# An antibody Fv against a DUF86 protein from Sulfobacillus

A histidine in a surface loop was the most distinctive residue of the site, meeting both chains of the starting antibody Fv. It belonged to the target, a DUF86 domain-containing protein from Sulfobacillus, whose sequence here may represent a single domain. The structures were models, and every effect on binding was judged from a computed interface rather than measured.

Target sequence: MMARPRAYLEQILQSLDRIASYAADGSRAFFESPLLQDGIVHNLELIGASVKELPADLLAGYPDIPWSSIARMRDRLAHHYLGLDLELVWEVVGHDLPPLKDAVVAMLRTMGQVPE

Starting design: VH: EVKLHQSGAELVNPGASVKISCKAPGYTFTSYYMEWVKQRPGHGLEWIGEIYPGDGDTNYNEKFKDKATFTADTSSNTAYMQLSSLTSDDSAVYYCAKDDFDYWGQGTTVTVSS VL: DIELTQSPSSMYASLGERVTITCKASQDISRYLNWFQQKPGKSPKTLIYHASFLEDGVPSRFSGSGSGQDYSLIISSLEFEDMGIYYCLQEKTLPPTFGGGTKLELK

Predicted complex (target, then binder):
Amino acid sequence: MMARPRAYLEQILQSLDRIASYAADGSRAFFESPLLQDGIVHNLELIGASVKELPADLLAGYPDIPWSSIARMRDRLAHHYLGLDLELVWEVVGHDLPPLKDAVVAMLRTMGQVPE
Amino acid sequence: EVKLHQSGAELVNPGASVKISCKAPGYTFTSYYMEWVKQRPGHGLEWIGEIYPGDGDTNYNEKFKDKATFTADTSSNTAYMQLSSLTSDDSAVYYCAKDDFDYWGQGTTVTVSS
Amino acid sequence: DIELTQSPSSMYASLGERVTITCKASQDISRYLNWFQQKPGKSPKTLIYHASFLEDGVPSRFSGSGSGQDYSLIISSLEFEDMGIYYCLQEKTLPPTFGGGTKLELK
């Protein structure tokens, strides 16, 4: 069955939308709330796991996206081993996720999943 | 404390193989990629590839895919790189490094005799 | 492969001077750039990760900046122990690639 890339892309889009919702009140709210932190980090890990399952030829069409780094999101977020690097988490949310969402939406459009 | 310890220097003949070890105590070995890097005098640093010890997944630099083979032994927390069909161009210092390159081994010098 | 061009390839500086080393990528690397120091006979040591984050245990005189294709490592006041070779590395796209290095020598 070749429906698995679409399912992973839909999961990535859902996780991106959840992160946007959790981040909506800005960085101060994020740094003060373990609940928002856990919610964002969980969804970043889900995005990484889903990207790891995407076929390489699909990813090759969007070379501006740091696919390798996104696939390793859990490891990257725990850079210092002893805990989460929350400043890096916030950096990723602000800088890496908007271009990723644009790419995922474009991929789904070519598969007929996202309304135009 | 993360400390990567590599096997000792190797003097080998052309055409032979060598296997370099990298012991990786101090973190969950199966949860991070292990990176391999080559440094020749005056030639800087080149990424050879990586292995994820948790599932054995590997990525090789195309330049080295027919030269290097990665393995990992999760019972001893040790990663290995085998270099085959050695030539003088393979004489270098070889490093292992933990994912993100935040910790490096001390290096293993391989010298291929002429 | 993404090419990283470091400038200068070597330089002389006096103790206490501000030193700037640059790394230019052949395409956008979105701040997926690390800086390393290598002293003679030693393995590389990470200084900066993700363009501007200081690695644990690295003196605060080191800092990193940049975005897109252009990145800098800055030593605010050079100390004797800062002599060595500095490398940048991009991790945005496989294969990760290193810059050619910048040798920093005492003037």

Numbering runs sequentially along each chain and follows no antibody convention. The histidine was target H79. It lay between a largely basic helical surface (K52, R72, R74 and R76, with the acidic D75 among them) and an acidic patch (D85, E87 and E91, around L88). Each design was built from and compared with the parent, the best design up to that point.

## Heavy-chain loops near R74 and D75

The first design carried heavy-chain S31D, in CDR-H1, where the serine only grazed target R74 and D75. Predicted affinity was essentially unchanged, and the edit was not kept. The aspartate remained just as loosely associated with both residues and formed no salt bridge.

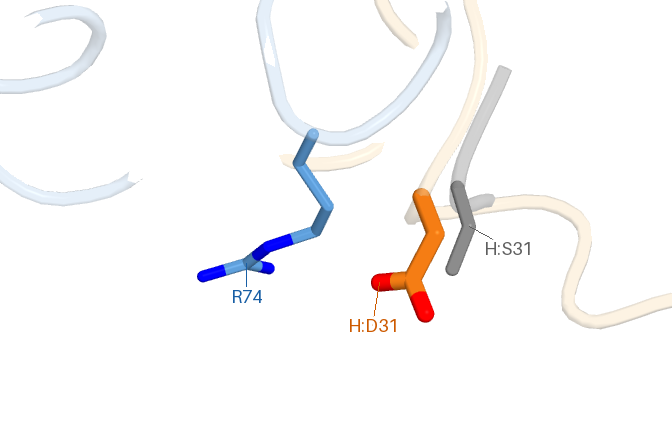
Heavy-chain S31D beside target R74, with the old side chain in gray, the new one in orange and the target residue in blue. The close-ups each come from a single predicted structure, whose polar contacts are dashed; only those that persist from model to model count as bonds in the text.

Heavy-chain D99G removed a CDR-H3 carboxylate that sat close to the like charge of target D75. Predicted affinity increased, and this design became the parent. The glycine made little contact itself, but heavy-chain Y33 gained a backbone hydrogen bond to D75, while heavy-chain Y32 and Y52 settled against target R74 and K52, respectively. Relief of charge repulsion probably let the heavy chain sit closer.

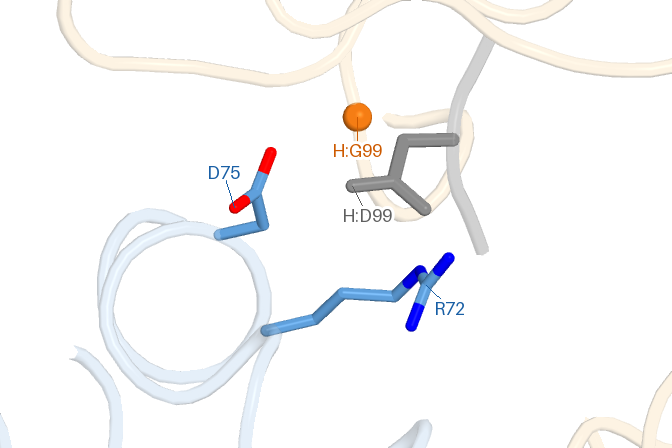
Heavy-chain D99G, shown with target R72 and D75.

Heavy-chain S31D was then made in the new parent, where the serine brushed only target R74. This time predicted affinity rose, and the edit was carried forward. The aspartate now formed a salt bridge with R74. Its value apparently depended on the glycine at heavy-chain position 99, which may have allowed CDR-H1 to come within reach of the arginine.

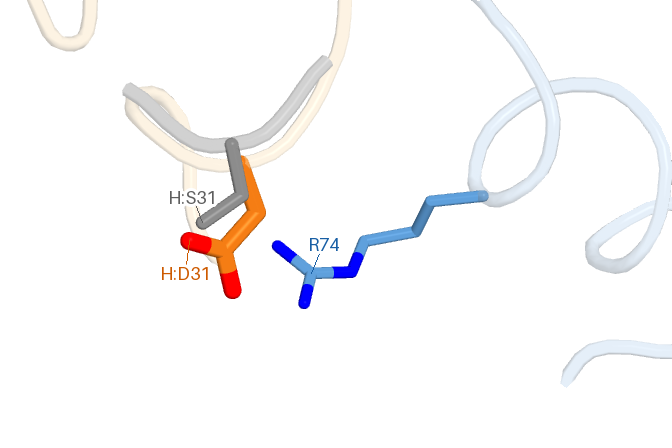
Heavy-chain S31D with target R74.

Heavy-chain G99E replaced that glycine, which lay in marginal contact with target D75. The result was a decrease in predicted affinity, and the glycine stayed. The glutamate pressed its negative charge against D75, while heavy-chain Y33 lost its contacts with that residue and heavy-chain Y32 left target R74. Both acids tried here thus fared worse than glycine, consistent with repulsion, although crowding may also have contributed.

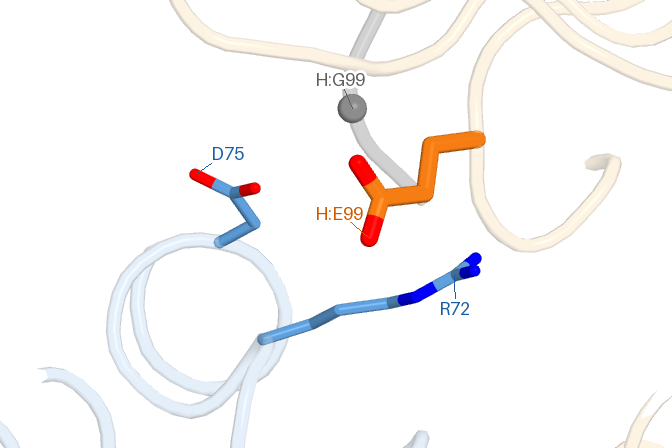
Heavy-chain G99E, shown with target R72 and D75.

## Light-chain contacts and the base of CDR-H3

The next design combined light-chain F53H and K92F. In CDR-L2, F53 had rested against target E87, L88 and E91; in CDR-L3, K92 had contacted target P66 and made a backbone hydrogen bond with S68. Predicted affinity increased, and both edits entered the parent. The histidine kept contact with E87 and L88 and hydrogen-bonded to target D85 and E91, while the phenylalanine lay against target D64 and P66. A polar ring plausibly suited the acidic patch, and an aromatic face the proline, but neither edit was tested alone.

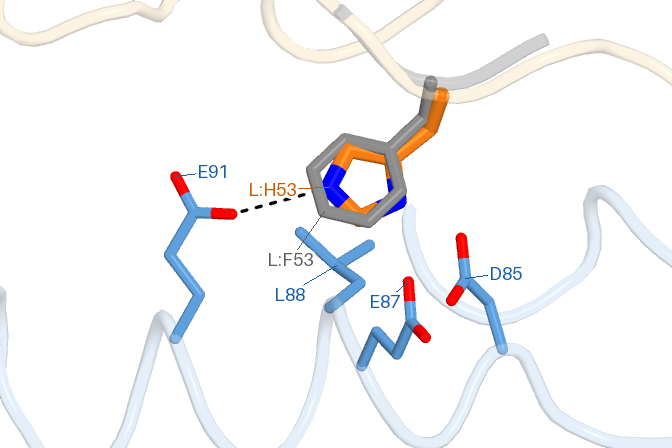
Light-chain F53H among target D85, E87, L88 and E91.

Heavy-chain D102F was paired with light-chain E91D. The CDR-H3 aspartate had only skimmed target A78 and H79, and the CDR-L3 glutamate had made a backbone hydrogen bond with target S69. Together the edits lowered predicted affinity, and neither was retained. The S69 bond survived the shorter side chain. The new phenylalanine and heavy-chain Y103 both met H79, but heavy-chain D100 lost its hydrogen bond to H79 and its contact with target D75, a possible source of the decrease.

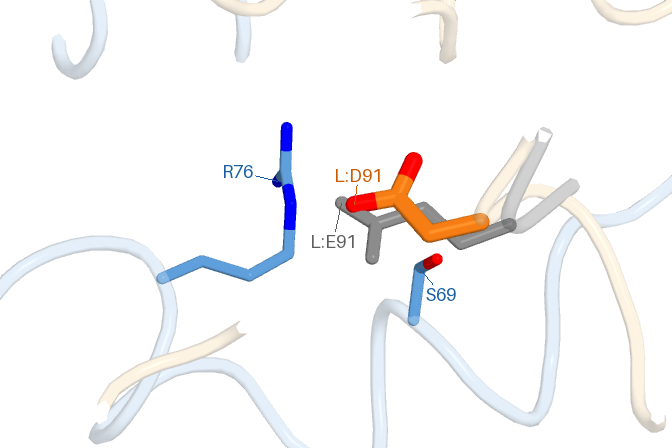
Light-chain E91D, shown with target S69 and R76.

Heavy-chain D102F was also made alone, again replacing the aspartate at the fringe of target A78 and H79. Predicted affinity fell here too, and the parent stood. The ring again lay against H79, and heavy-chain D100 lost the same contacts. This edit was therefore sufficient for a decrease, probably because the bulky ring displaced a useful polar interaction. The separate effect of light-chain E91D remained unknown.

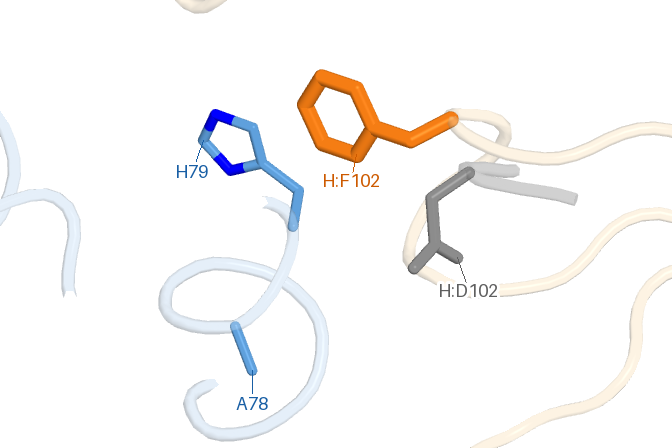
Heavy-chain D102F beside target A78 and H79.

## Positions in CDR-H2, CDR-L2 and CDR-L3

Heavy-chain P53L changed a CDR-H2 proline that had no consistent contact with the target. Predicted affinity decreased, and the proline was kept. The leucine made no consistent contact either, so the contacts did not explain the result. The proline may have helped shape the loop that presented heavy-chain Y52, D55 and D57 to target K52.

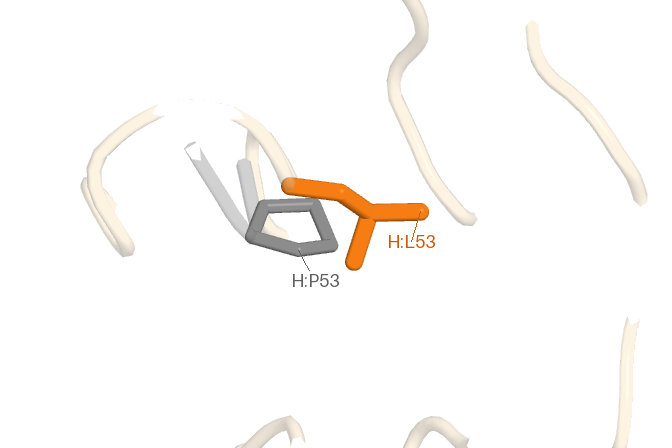
Heavy-chain P53L, with no target residue close enough to be drawn.

Light-chain L54M exchanged a CDR-L2 leucine that only just reached target H80. Predicted affinity held about steady, and the parent was unchanged. The methionine was equally peripheral, so swapping one hydrophobic side chain for another probably offered the target nothing new.

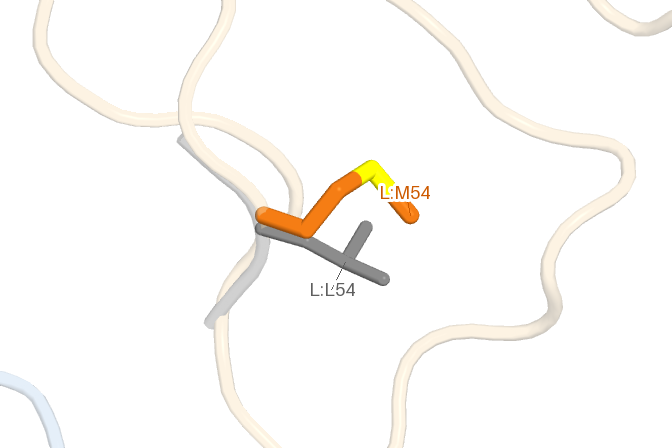
Light-chain L54M, with no target residue close enough to be drawn.

Light-chain L94Y enlarged a CDR-L3 side chain that lay against target S68. The design showed a drop in predicted affinity and was set aside. The tyrosine still contacted S68, and heavy-chain E35 even gained a salt bridge with target R72. The contacts gave no clear reason for the decrease.

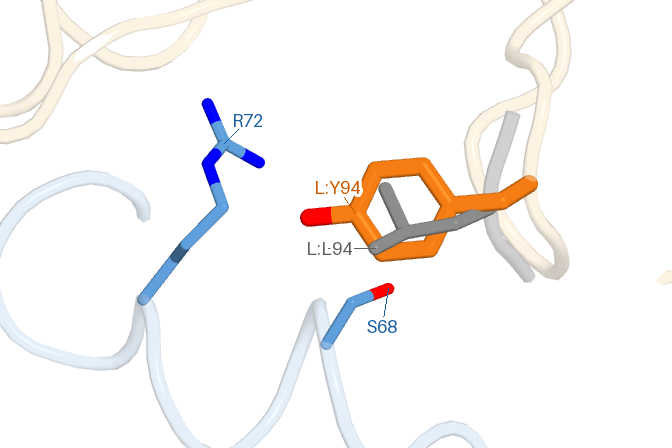
Light-chain L94Y, shown with target S68 and R72.

Heavy-chain N59T altered a CDR-H2 asparagine with no regular partner on the target. There was no appreciable change in predicted affinity, and the edit was dropped. The threonine found no partner either, suggesting that this position lay outside the working interface.

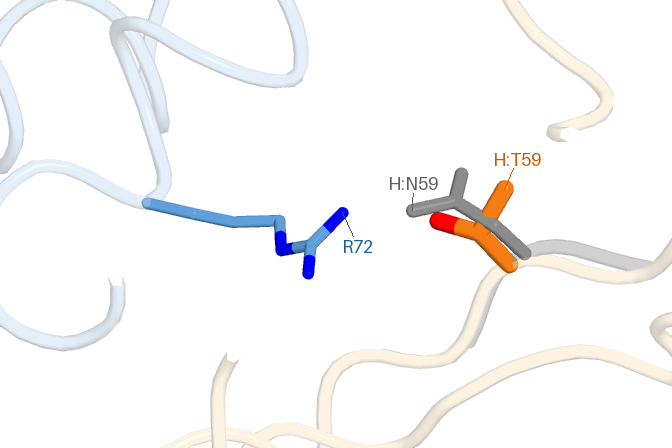
Heavy-chain N59T, shown with target R72.

## Ring side chains facing the target helices

Light-chain H53K replaced the histidine that hydrogen-bonded to target D85 and E91 and contacted E87 and L88. Predicted affinity decreased sharply, and the histidine remained. Despite its positive charge, the lysine formed no salt bridge with these acids and kept only the L88 contact. The patch seemed to reward the shape and hydrogen-bond geometry of the ring more than simple opposite charge.

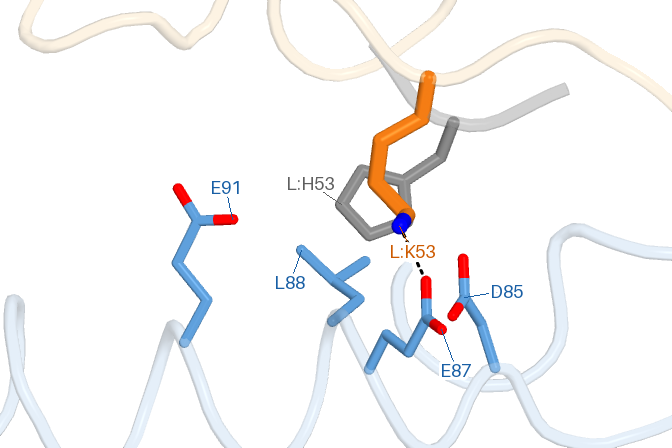
Light-chain H53K among target D85, E87, L88 and E91.

Heavy-chain Y33E removed a CDR-H1 ring that spanned target K52, R72 and D75, with a backbone hydrogen bond to D75. A large decrease in predicted affinity followed, and the edit was rejected. The glutamate still touched R72 but brought a like charge near D75, and the hydrogen bond was gone. Heavy-chain Y52 and D57 also lost their hold on target K52. Repulsion and the loss of a broad aromatic surface probably outweighed the salt bridges gained elsewhere with target R72 and R76.

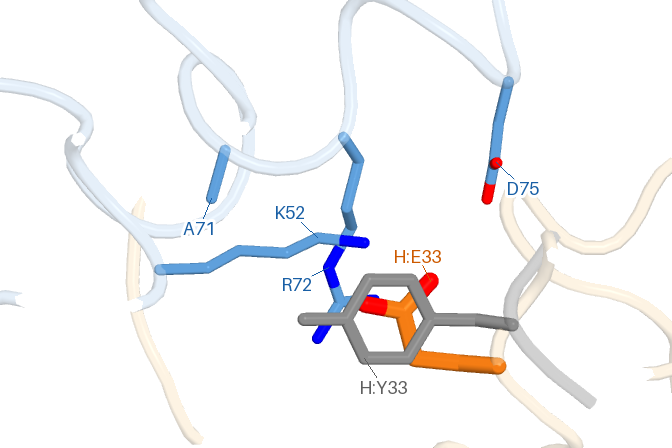
Heavy-chain Y33E, shown with target K52, A71, R72 and D75.

Heavy-chain Y52H put a smaller ring in place of a CDR-H2 tyrosine that leaned on target K52. Predicted affinity stayed about level, and the tyrosine was retained. The histidine scarcely reached the lysine, and heavy-chain D57 lost its salt bridge there, but heavy-chain Y33 gained a hydrogen bond to it. These changes may have offset one another.

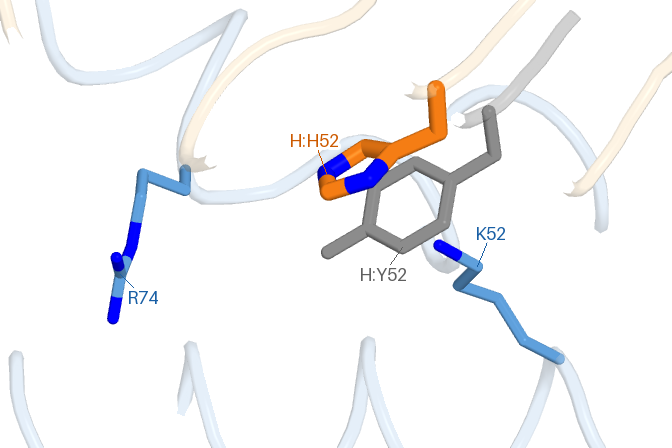
Heavy-chain Y52H, shown with target K52 and R74.

Light-chain Y32F and H53I were introduced together. The CDR-L1 tyrosine had contacted target P66, S69, R76 and D96, hydrogen-bonding to D96, and the histidine had bonded to target D85 and E91. Predicted affinity fell steeply, and neither edit was kept. The phenylalanine preserved the ring contacts without the hydrogen bond, and the isoleucine touched only target E87 and L88. Losing polar partners for the target's carboxylates was the likely cost, but it could not be divided between the edits.

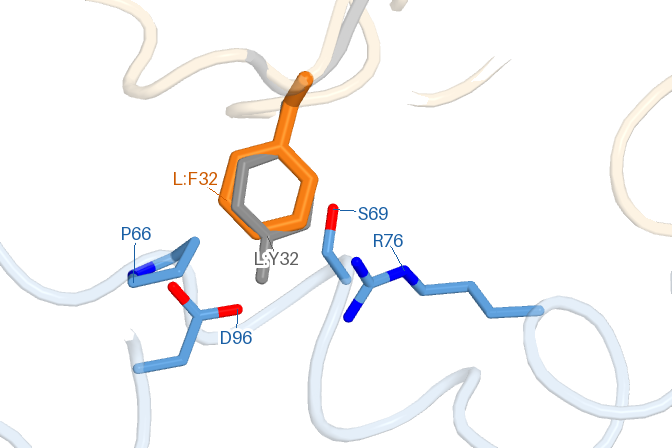
Light-chain Y32F, shown with target P66, S69, R76 and D96.

## The surface around H79 and D85

Heavy-chain D100L replaced a CDR-H3 aspartate that contacted target D75, R76 and H79 and hydrogen-bonded to H79. Predicted affinity declined, and the parent was retained. The leucine stayed against D75 and R76 but no longer engaged H79, and heavy-chain Y33 lost its backbone bond to D75. As with heavy-chain D102F, the decrease accompanied loss of the H79 hydrogen bond, which suggested that this bond helped seat the loop.

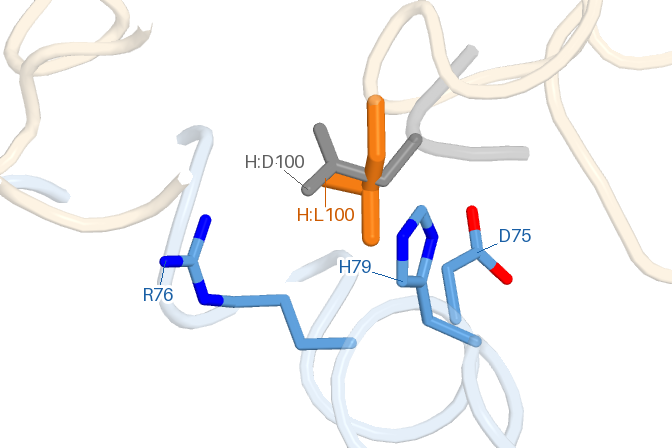
Heavy-chain D100L beside target D75, R76 and H79.

Light-chain Y49D changed a framework tyrosine that lay against target H79, H80 and L88 and hydrogen-bonded to H80 and D85. The edit reduced predicted affinity and was discarded. The aspartate kept none of those interactions and sat near the like charge of D85. It was probably both too short and unsuitably charged to bridge the histidine loop and the acidic patch.

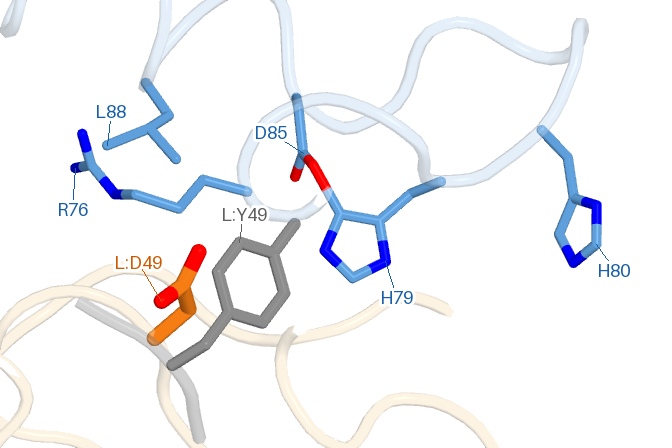
Light-chain Y49D, shown with target R76, H79, H80, D85 and L88.

Light-chain H53L placed a nonpolar side chain where the histidine had bonded to target D85 and E91 and touched E87 and L88. The decrease in predicted affinity was large, and the edit was not adopted. Like the lysine before it, the leucine contacted only L88. Hydrophobic contact alone apparently could not replace a ring that also hydrogen-bonded to the surrounding acids.

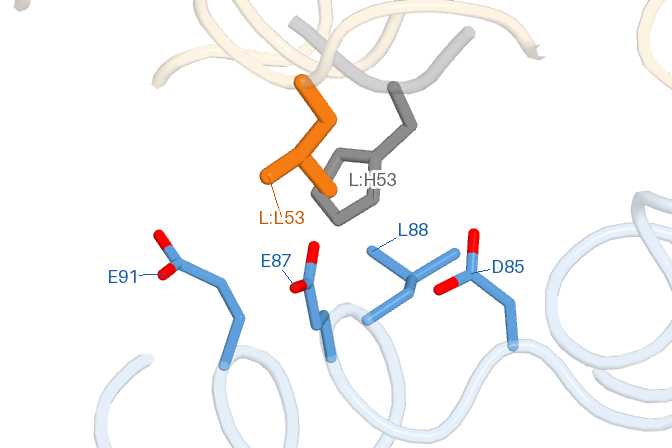
Light-chain H53L among target D85, E87, L88 and E91.

## The final design

The best design overall carried heavy-chain S31D and D99G with light-chain F53H and K92F. Its predicted affinity showed a large increase over the starting design, and its interface was modelled with confidence.

Final design: VH: EVKLHQSGAELVNPGASVKISCKAPGYTFTDYYMEWVKQRPGHGLEWIGEIYPGDGDTNYNEKFKDKATFTADTSSNTAYMQLSSLTSDDSAVYYCAKGDFDYWGQGTTVTVSS VL: DIELTQSPSSMYASLGERVTITCKASQDISRYLNWFQQKPGKSPKTLIYHASHLEDGVPSRFSGSGSGQDYSLIISSLEFEDMGIYYCLQEFTLPPTFGGGTKLELK

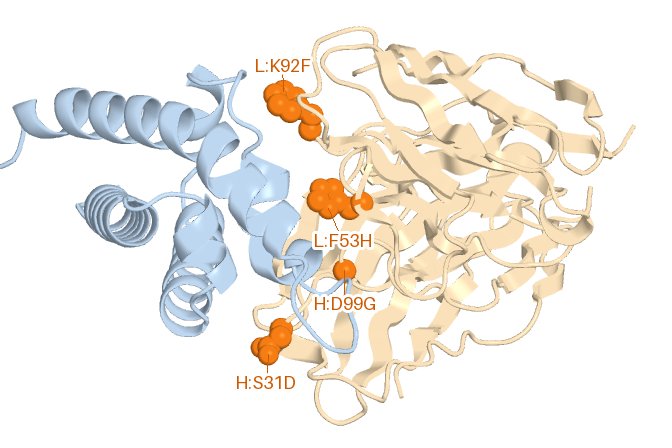
The whole final complex, with the target in pale blue, the binder in pale orange and the side chains that differ from the start as orange spheres.

## What the target wants from a binder

On the basic surface, the predictions favored acids placed against the target's positive charges but clear of D75. Heavy-chain D31 paired with target R74, given glycine at heavy-chain position 99, and the tyrosine at heavy-chain position 33 spanned target K52, R72 and D75. Salt bridges from heavy-chain E50 to R72 and from heavy-chain D55 and D57 to K52 were also modelled, although those positions were never edited.

Around target H79 and the acidic patch, the predictions favored hydrogen-bonding side chains: aspartate at heavy-chain position 100, tyrosine at light-chain position 49 and, most clearly, histidine at light-chain position 53. Light-chain Y32 and F92 supplied aromatic contact with target P66, but their individual contributions were not isolated.

The predictions disfavored acids at heavy-chain positions 33 and 99 or light-chain position 49, where they faced target D75 or D85. They also argued against lysine or aliphatic side chains at light-chain position 53, leucine at heavy-chain positions 53 and 100, and the bulky rings tried at heavy-chain position 102 and light-chain position 94.